Researcher: How does a binder cover a surface where greasy side chains lie among charged groups and exposed backbone? That is the problem at this site on a Ca-activated chloride channel family protein from Pseudooceanicola nitratireducens.

The target sequence is: MFATKALPARLVTAFVAGLSLPAHALAAGCATDAMLVFDGSGSMIEYGFDYRQVTRIKEARQAVATALPQVEDFRRIGLLIYGPNTGDSCAGLDLRFAPRPQAAQPIISAVNDLNPGGLTPLAASVDVAAQALDHRREPGIIVVVTDGNETCGGLPCATADRLAAEARDLTIHVIGFRAIVDFWTWDNPEQEAHTGKGSVARCLADRTGGLYVSADTVDTLIEALQVTLGCPLYGDTTSPATRRRG

The starting design, a 69-residue minibinder, is: NRERWLRRQLRLVEIFIALLEAKLEETRRKYAAGEGSAEEFRKAEREYLAKINEMRQQQRYLERQIAAL

Here is the predicted structure of the unmutated complex.
């Protein structure tokens, strides 16, 4: 009985033709709303650690343009961009839109049109994204694409703990794109308590059961976006209706 | 919930590894069929193998955390 509620993808009913695919339940969680939290901070205009001839933002735009059309039919996707602003470098929180169907083109346009600037209010951005998902009442997914860590005094680990406790079912994925983590994290109070390697932003994934991945190429960023925003049906080419759920 | 979250992370890592392995195999097949230069192939192969190895390290870490529960 509650399994049908645990599949709030009554979207299954919105795919009634594909719901003769009720085994679109192998797409359980595929209909969960998602927020993309996209790094628009000033470091995105830089060439990065490995001295590539292309800026981070140029490659990230390429990956978004490729990946989003491939996943938009699975779920509603919203967009928050952080970084750019005309005032305080930490005031750049731009909730562009809440989860919507057919989100690929609006996301691509917004990411193509942004002018990188400002810093990284990561914890605050995730908190706003969670609110946009109605996280206390609805299942939700957040996918963070970032080239760095929190630089605005936020506490990603504490934020992850609070959101995990508050949420009905929230999963936060973190994709570090060409990230220079160690330089930016030495001023974060949570970094001294964090004994693992890598970004304190990893707490967001670890404390919500999401994927943490470092994506150093456009192809790997595309693939990470496909796994996190898509329906992770590796190798499955048959209709979900014909495959028995385990 | 720590066990549930670790197991979800492990499934996601395993899915990502499987995708990377499929992309590596596609890259090898295309080169064997004459597509692209040897230089482009070696670069792509190295990049996929390196990422697969990194993710397998993450997989082993998660497996150890689960075993310690």
């Amino acid at each position: 009985m509650f399994a049908t509620k645990a599949l709030p993808a009554r979207l299954v009913t919105a795919f009634v033709a594909g719901l003769s695919l009720p085994a679109h339940a192998l797409a359980a969680g595929c209909a969960t709303d998602a927020m993309l939290v996209f790094d628009g901070s000033g470091s995105m205009i830089e060439y990065g650690f490995d001295y590539r001839q292309v800026t981070r933002i140029k490659e990230a735009r390429q990956a978004v343009a490729t990946a989003l059309p491939q996943v938009e039919d699975f779920r509603r996707i919203g967009l928050l961009i952080y970084g750019p602003n005309t005032g305080d470098s930490c005031a750049g929180l731009d909730l562009r839109f809440a989860p919507r169907p057919q989100a690929a083109q609006p996301i691509i346009s917004a990411v193509n049109d942004l002018n990188p600037g400002g810093l990284t209010p990561l914890a605050a951005s995730v908190d706003v994204a969670a609110q946009a998902l109605d996280h206390r009442r609805e299942p939700g997914i957040i996918v963070v694409v970032t080239d760095g860590n929190e630089t605005c005094g936020g506490l990603p680990c504490a934020t992850a703990d609070r959101l995990a406790a508050e949420a009905r079912d929230l999963t936060i994925h973190v994709i570090g794109f060409r990230a220079i983590v160690d330089f930016w994290t030495w001023d974060n109070p949570e970094q001294e308590a964090h004994t693992g390697k890598g970004s304190v932003a990893r707490c967001l994934a670890d404390r919500t059961g999401g994927l943490y991945v470092s994506a150093d190429t456009v192809d790997t960023l595309i693939e990470a976006l496909q796994v996190t925003l898509g329906c992770p049906l590796y190798g499955d080419t048959t209709s979900p209706a014909t495959r028995r759920r385990g | 919930n720590r066990e549930r979250w670790l197991r979800r992370q492990l499934r996601l890592v395993e899915i990502f590894i499987a995708l990377l392995e499929a992309k590596l195999e596609e890259t090898r097949r295309k080169y064997a069929a004459g597509e692209g230069s040897a230089e482009e192939f070696r670069k792509a192969e190295r990049e996929y193998l390196a990422k697969i190895n990194e993710m397998r390290q993450q997989q082993r870490y998660l497996e150890r955390q689960i075993a310690a529960l």

Modeller: Two binder helices meet the target's helices, strands and loops. Every structure and change in binding described here is a computed prediction, with no measurement behind it.

Researcher: The first step is K51Y, in helix 2. Binder K51 hydrogen-bonds to the backbone of target S214, pairs with D216 and rests against T220.

Modeller: The predicted effect is strongly negative, and no reliable pose emerges. Tyrosine probably cannot reproduce the fit of a flexible, charged lysine. The starting design remains the current lead.

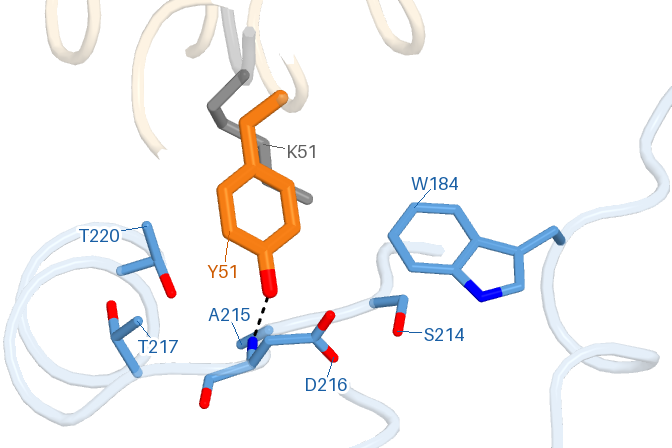
K51Y near target S214, D216 and T220, with the old side chain gray, the new one orange and target residues blue. Each close-up shows one of several predicted models, with close polar atoms joined by dashes; the description keeps to bonds found in a majority of the models.

Researcher: What about F16S? This helix 1 ring lies against target V213, E223 and A224.

Modeller: It has a large negative predicted effect, leaving the binder's placement uncertain. Serine is presumably too small and polar to cover that patch.

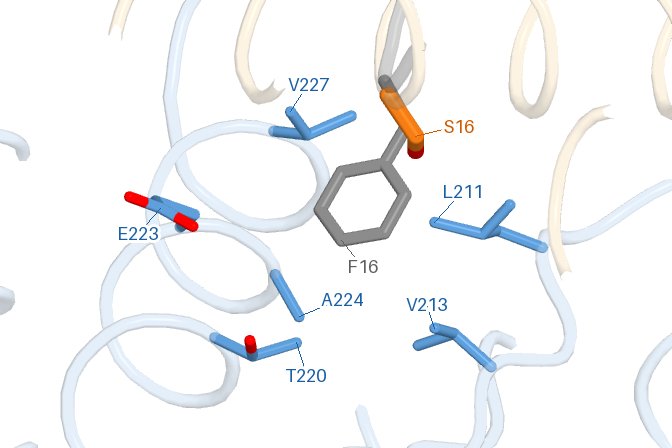
F16S laid onto the earlier design's pose, near target V213, E223 and A224.

Researcher: And Q9L? Binder Q9, also in helix 1, touches target G209 and hydrogen-bonds to D206 and the G210 backbone.

Modeller: The prediction is sharply negative, without a dependable pose. Leucine's side chain can form neither hydrogen bond, which likely explains the loss.

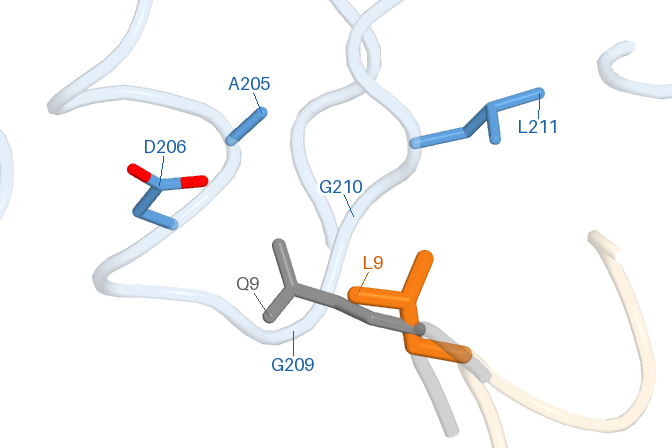
Q9L beside target D206, G209 and G210.

Researcher: In helix 2, Q58 hydrogen-bonds to the backbone of target Y212. What does Q58E do?

Modeller: Its predicted effect is positive, and this variant becomes the current lead. E58 forms salt bridges with target K197 and R202, so complementary charge is the likely gain. Elsewhere, binder W5 loses contact with target A164 and gains a hydrogen bond to the R207 backbone.

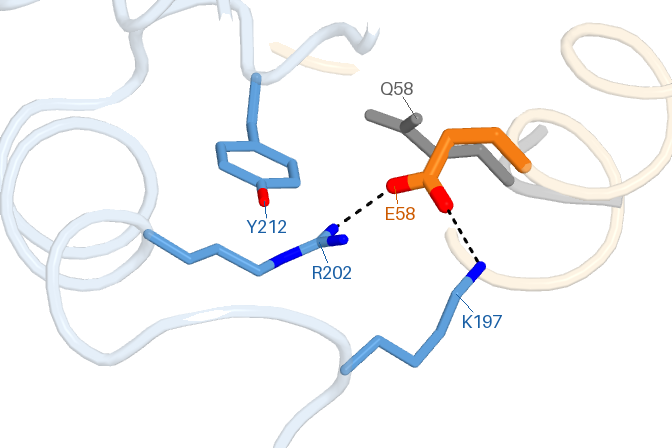
Q58E with target K197, R202 and Y212.

Researcher: In that lead, F16 touches target V213, E223, A224 and V227. How does F16P fare?

Modeller: The effect is predicted to be strongly negative, with no trustworthy pose. Like serine, proline removes the ring that seems to anchor this patch, and it may also distort the helix.

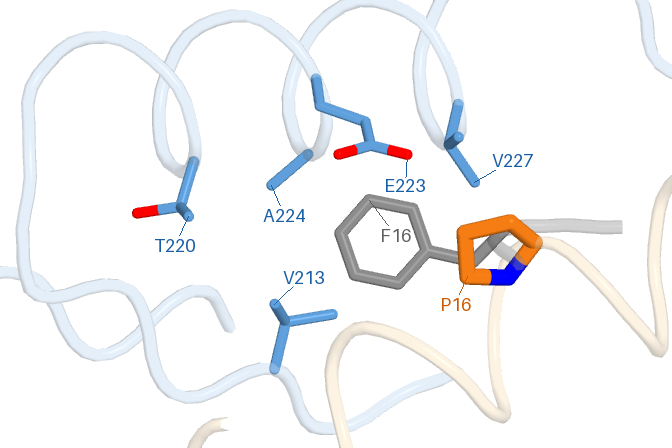
F16P among target V213, E223, A224 and V227.

Researcher: What of E58I, replacing the glutamate paired with target K197 and R202?

Modeller: A large negative effect is predicted, and the docking is uncertain. Isoleucine offers neither glutamate's charge nor glutamine's hydrogen bonding, probably a poor match for this polar spot.

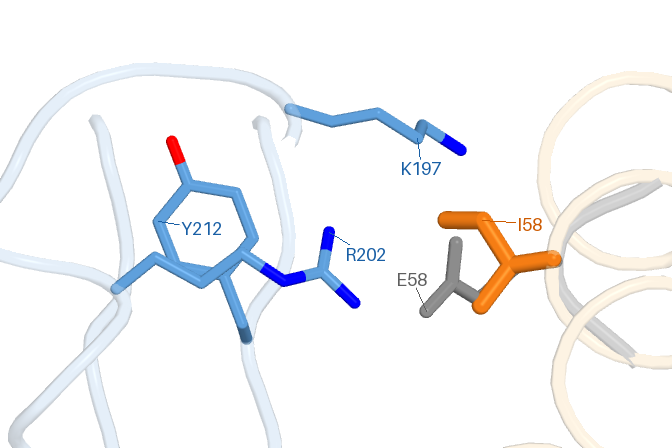
E58I overlaid on the earlier design's pose, near target K197, R202 and Y212.

Researcher: Binder L12, in helix 1, sits against target H173, G210 and L211. What happens with L12M?

Modeller: The predicted effect is neutral, so the current lead keeps leucine. Methionine holds H173 and L211 and trades G210 for V227, apparently an even hydrophobic exchange. Binder L19 also reaches V227. Target D216 loses both its salt bridge to binder K51 and its like-charge approach to binder E54, changes that may offset each other.

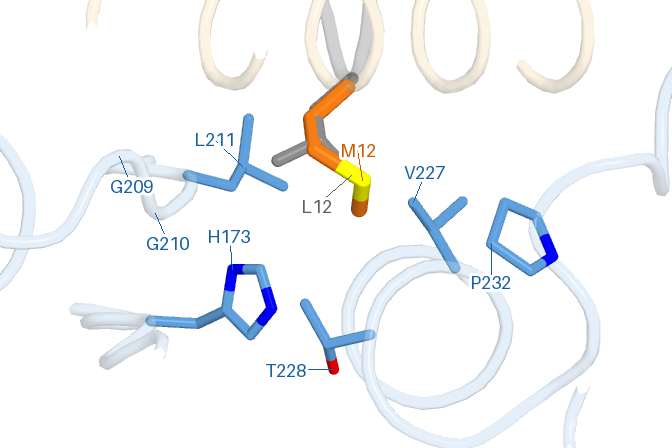
L12M near target H173, G210, L211 and V227.

Researcher: And R11E, reversing a helix 1 charge that has no persistent target contact?

Modeller: Essentially no change is predicted, and the mutation is not kept. Glutamate finds no lasting partner either, suggesting that the sign of this charge matters little.

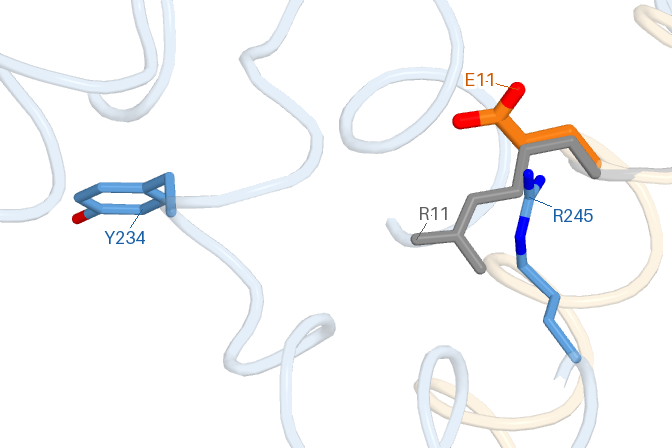
R11E with target Y234 and R245.

Researcher: Farther along helix 1, K23 leans on target E223. What does K23Y give?

Modeller: A strongly negative predicted effect, with no well-defined pose. A flexible, positive side chain plausibly suits that acidic neighbour better than a bulky ring.

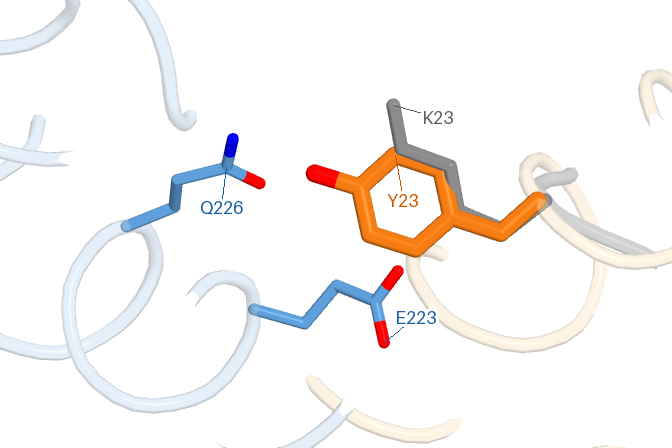
K23Y placed on the earlier design's pose, beside target E223 and Q226.

Researcher: How about E47K in helix 2, where the glutamate touches target T217?

Modeller: That step is strongly negative in the prediction. Lysine only grazes T217. The binder also loses W5's hydrogen bond to target R207, Y48's packing against target E223 and K51's salt bridge to target D216. The charge reversal may disturb how the binder sits, perhaps by repelling its own K51.

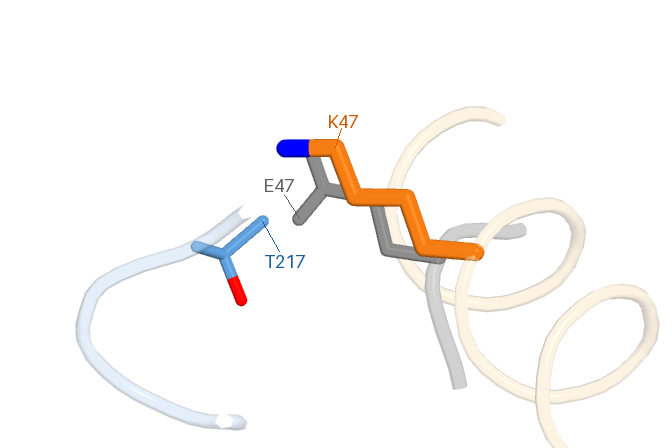
E47K next to target T217.

Researcher: R4, early in helix 1, has no stable partner on the target. What about R4Q?

Modeller: The predicted effect is negative. Glutamine has no stable partner either, while binder W5 loses its bond to target R207 and binder E47 leaves target T217. Weaker attraction to the nearby target D169 is possible, but the contacts do not settle the cause.

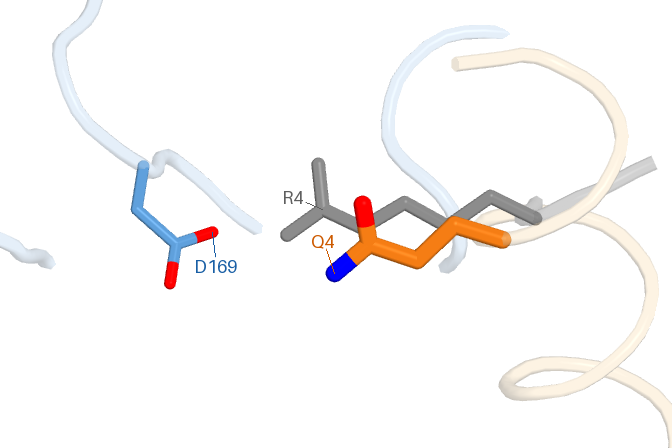
R4Q near target D169.

Researcher: And E58L, at the position bridging to target K197 and R202?

Modeller: The predicted effect is negative and large, and the binder cannot be placed reliably. Leucine suits helices better than isoleucine, so their shared result points toward the loss of polar interactions.

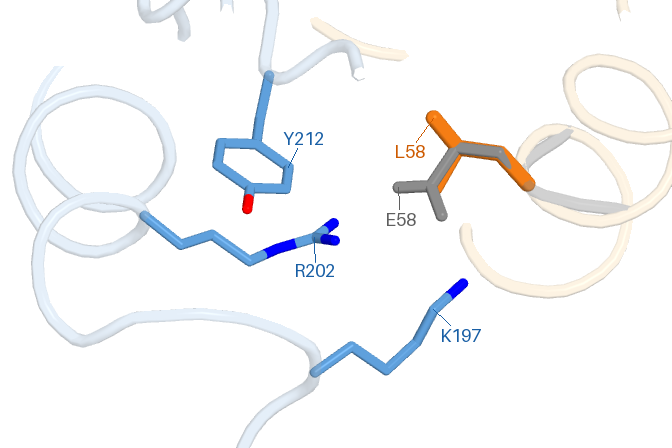
E58L superimposed on the earlier design's pose, with target K197, R202 and Y212.

Researcher: Binder L19, in helix 1, rests against target E223. What follows from L19F?

Modeller: The prediction comes out strongly negative. The ring makes no lasting target contact. Binder W5's bond to target R207 also goes, as does the packing of binder E47 and Y48 against target T217 and E223, respectively. Phenylalanine may fit poorly enough to shift both helices.

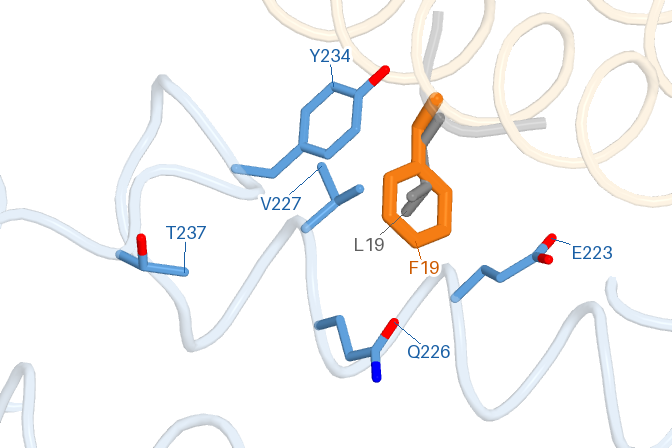
L19F near target E223, Q226 and V227.

Researcher: Its neighbour L20 only brushes target E223. How does L20H turn out?

Modeller: It carries a large negative predicted effect, with no convincing pose. So slight a contact does not explain that, though leucine may support the binder's own fold.

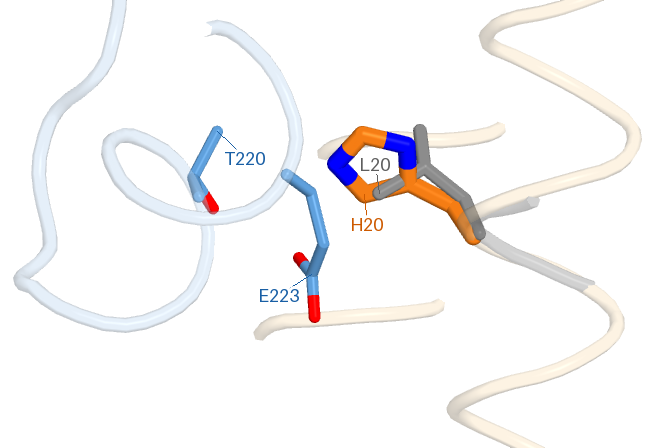
L20H laid over the earlier design's pose, near target T220 and E223.

Researcher: What about R11V, replacing the arginine that lacks a regular target partner?

Modeller: Here the predicted effect is strongly negative. Valine touches target Y234, and binder W5 regains target A164 but loses its bond to R207. Because glutamate is tolerated, losing the positive charge is an unlikely cause. Valine's weaker preference for helices could be responsible.

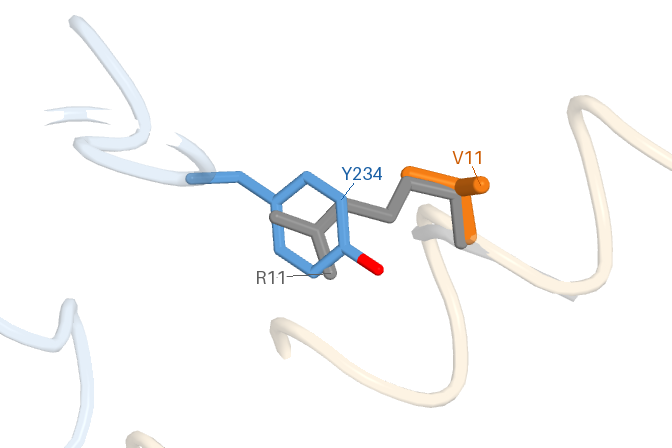
R11V beside target Y234.

Researcher: And L12Y, where leucine contacts target H173, G210 and L211?

Modeller: The predicted effect is positive, making this the current lead. Tyrosine keeps H173 and L211 but not G210. Binder W5 gains target A164 and binder L19 gains target V227. W5's bond to target R207, binder E47's contact with target T217 and binder K51's bridge to target D216 all disappear. A flat ring may fit against H173 better than leucine or methionine, though the contacts alone do not establish that.

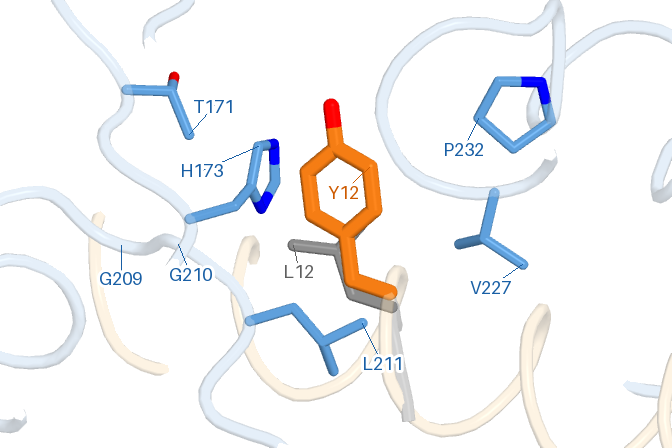
L12Y among target H173, G210, L211 and V227.

Researcher: Which design is best overall?

Modeller: The one carrying L12Y/Q58E. Its predicted effect relative to the start is strongly positive, and its interface is modelled with confidence. In that structure, binder R4 pairs with target D169, and binder E58 keeps its bridge to target R202 but not K197.

Its sequence is: NRERWLRRQLRYVEIFIALLEAKLEETRRKYAAGEGSAEEFRKAEREYLAKINEMRQEQRYLERQIAAL

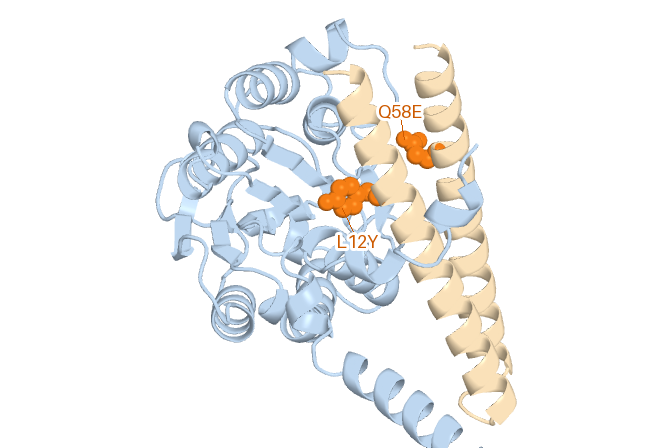
The whole final complex, with the target pale blue, the binder pale orange and the L12Y/Q58E side chains as orange spheres.

Researcher: So what does this target want from a binder?

Modeller: The predictions favor a hydrophobic centre, with binder Y12 against target H173 and L211, binder F16 over target V213, E223, A224 and V227, and binder L19 alongside. Around it, they favor matched polar side chains: glutamine at 9 for target D206 and G210, glutamate at 58 for target R202, lysine at 23 by target E223, and lysine at 51 by target S214 and T220, where the D216 bridge appears dispensable. Binder W5, R8, I15, Y48 and M55 also line the interface, though no mutation tests them.

The predictions argue against removing the ring at 16, putting hydrophobic residues at 9 or 58, or introducing aromatic bulk at 19, 23 or 51. They also favor keeping binder R4, L20 and E47 and avoiding valine at 11, even though these positions make few or changeable contacts with the target.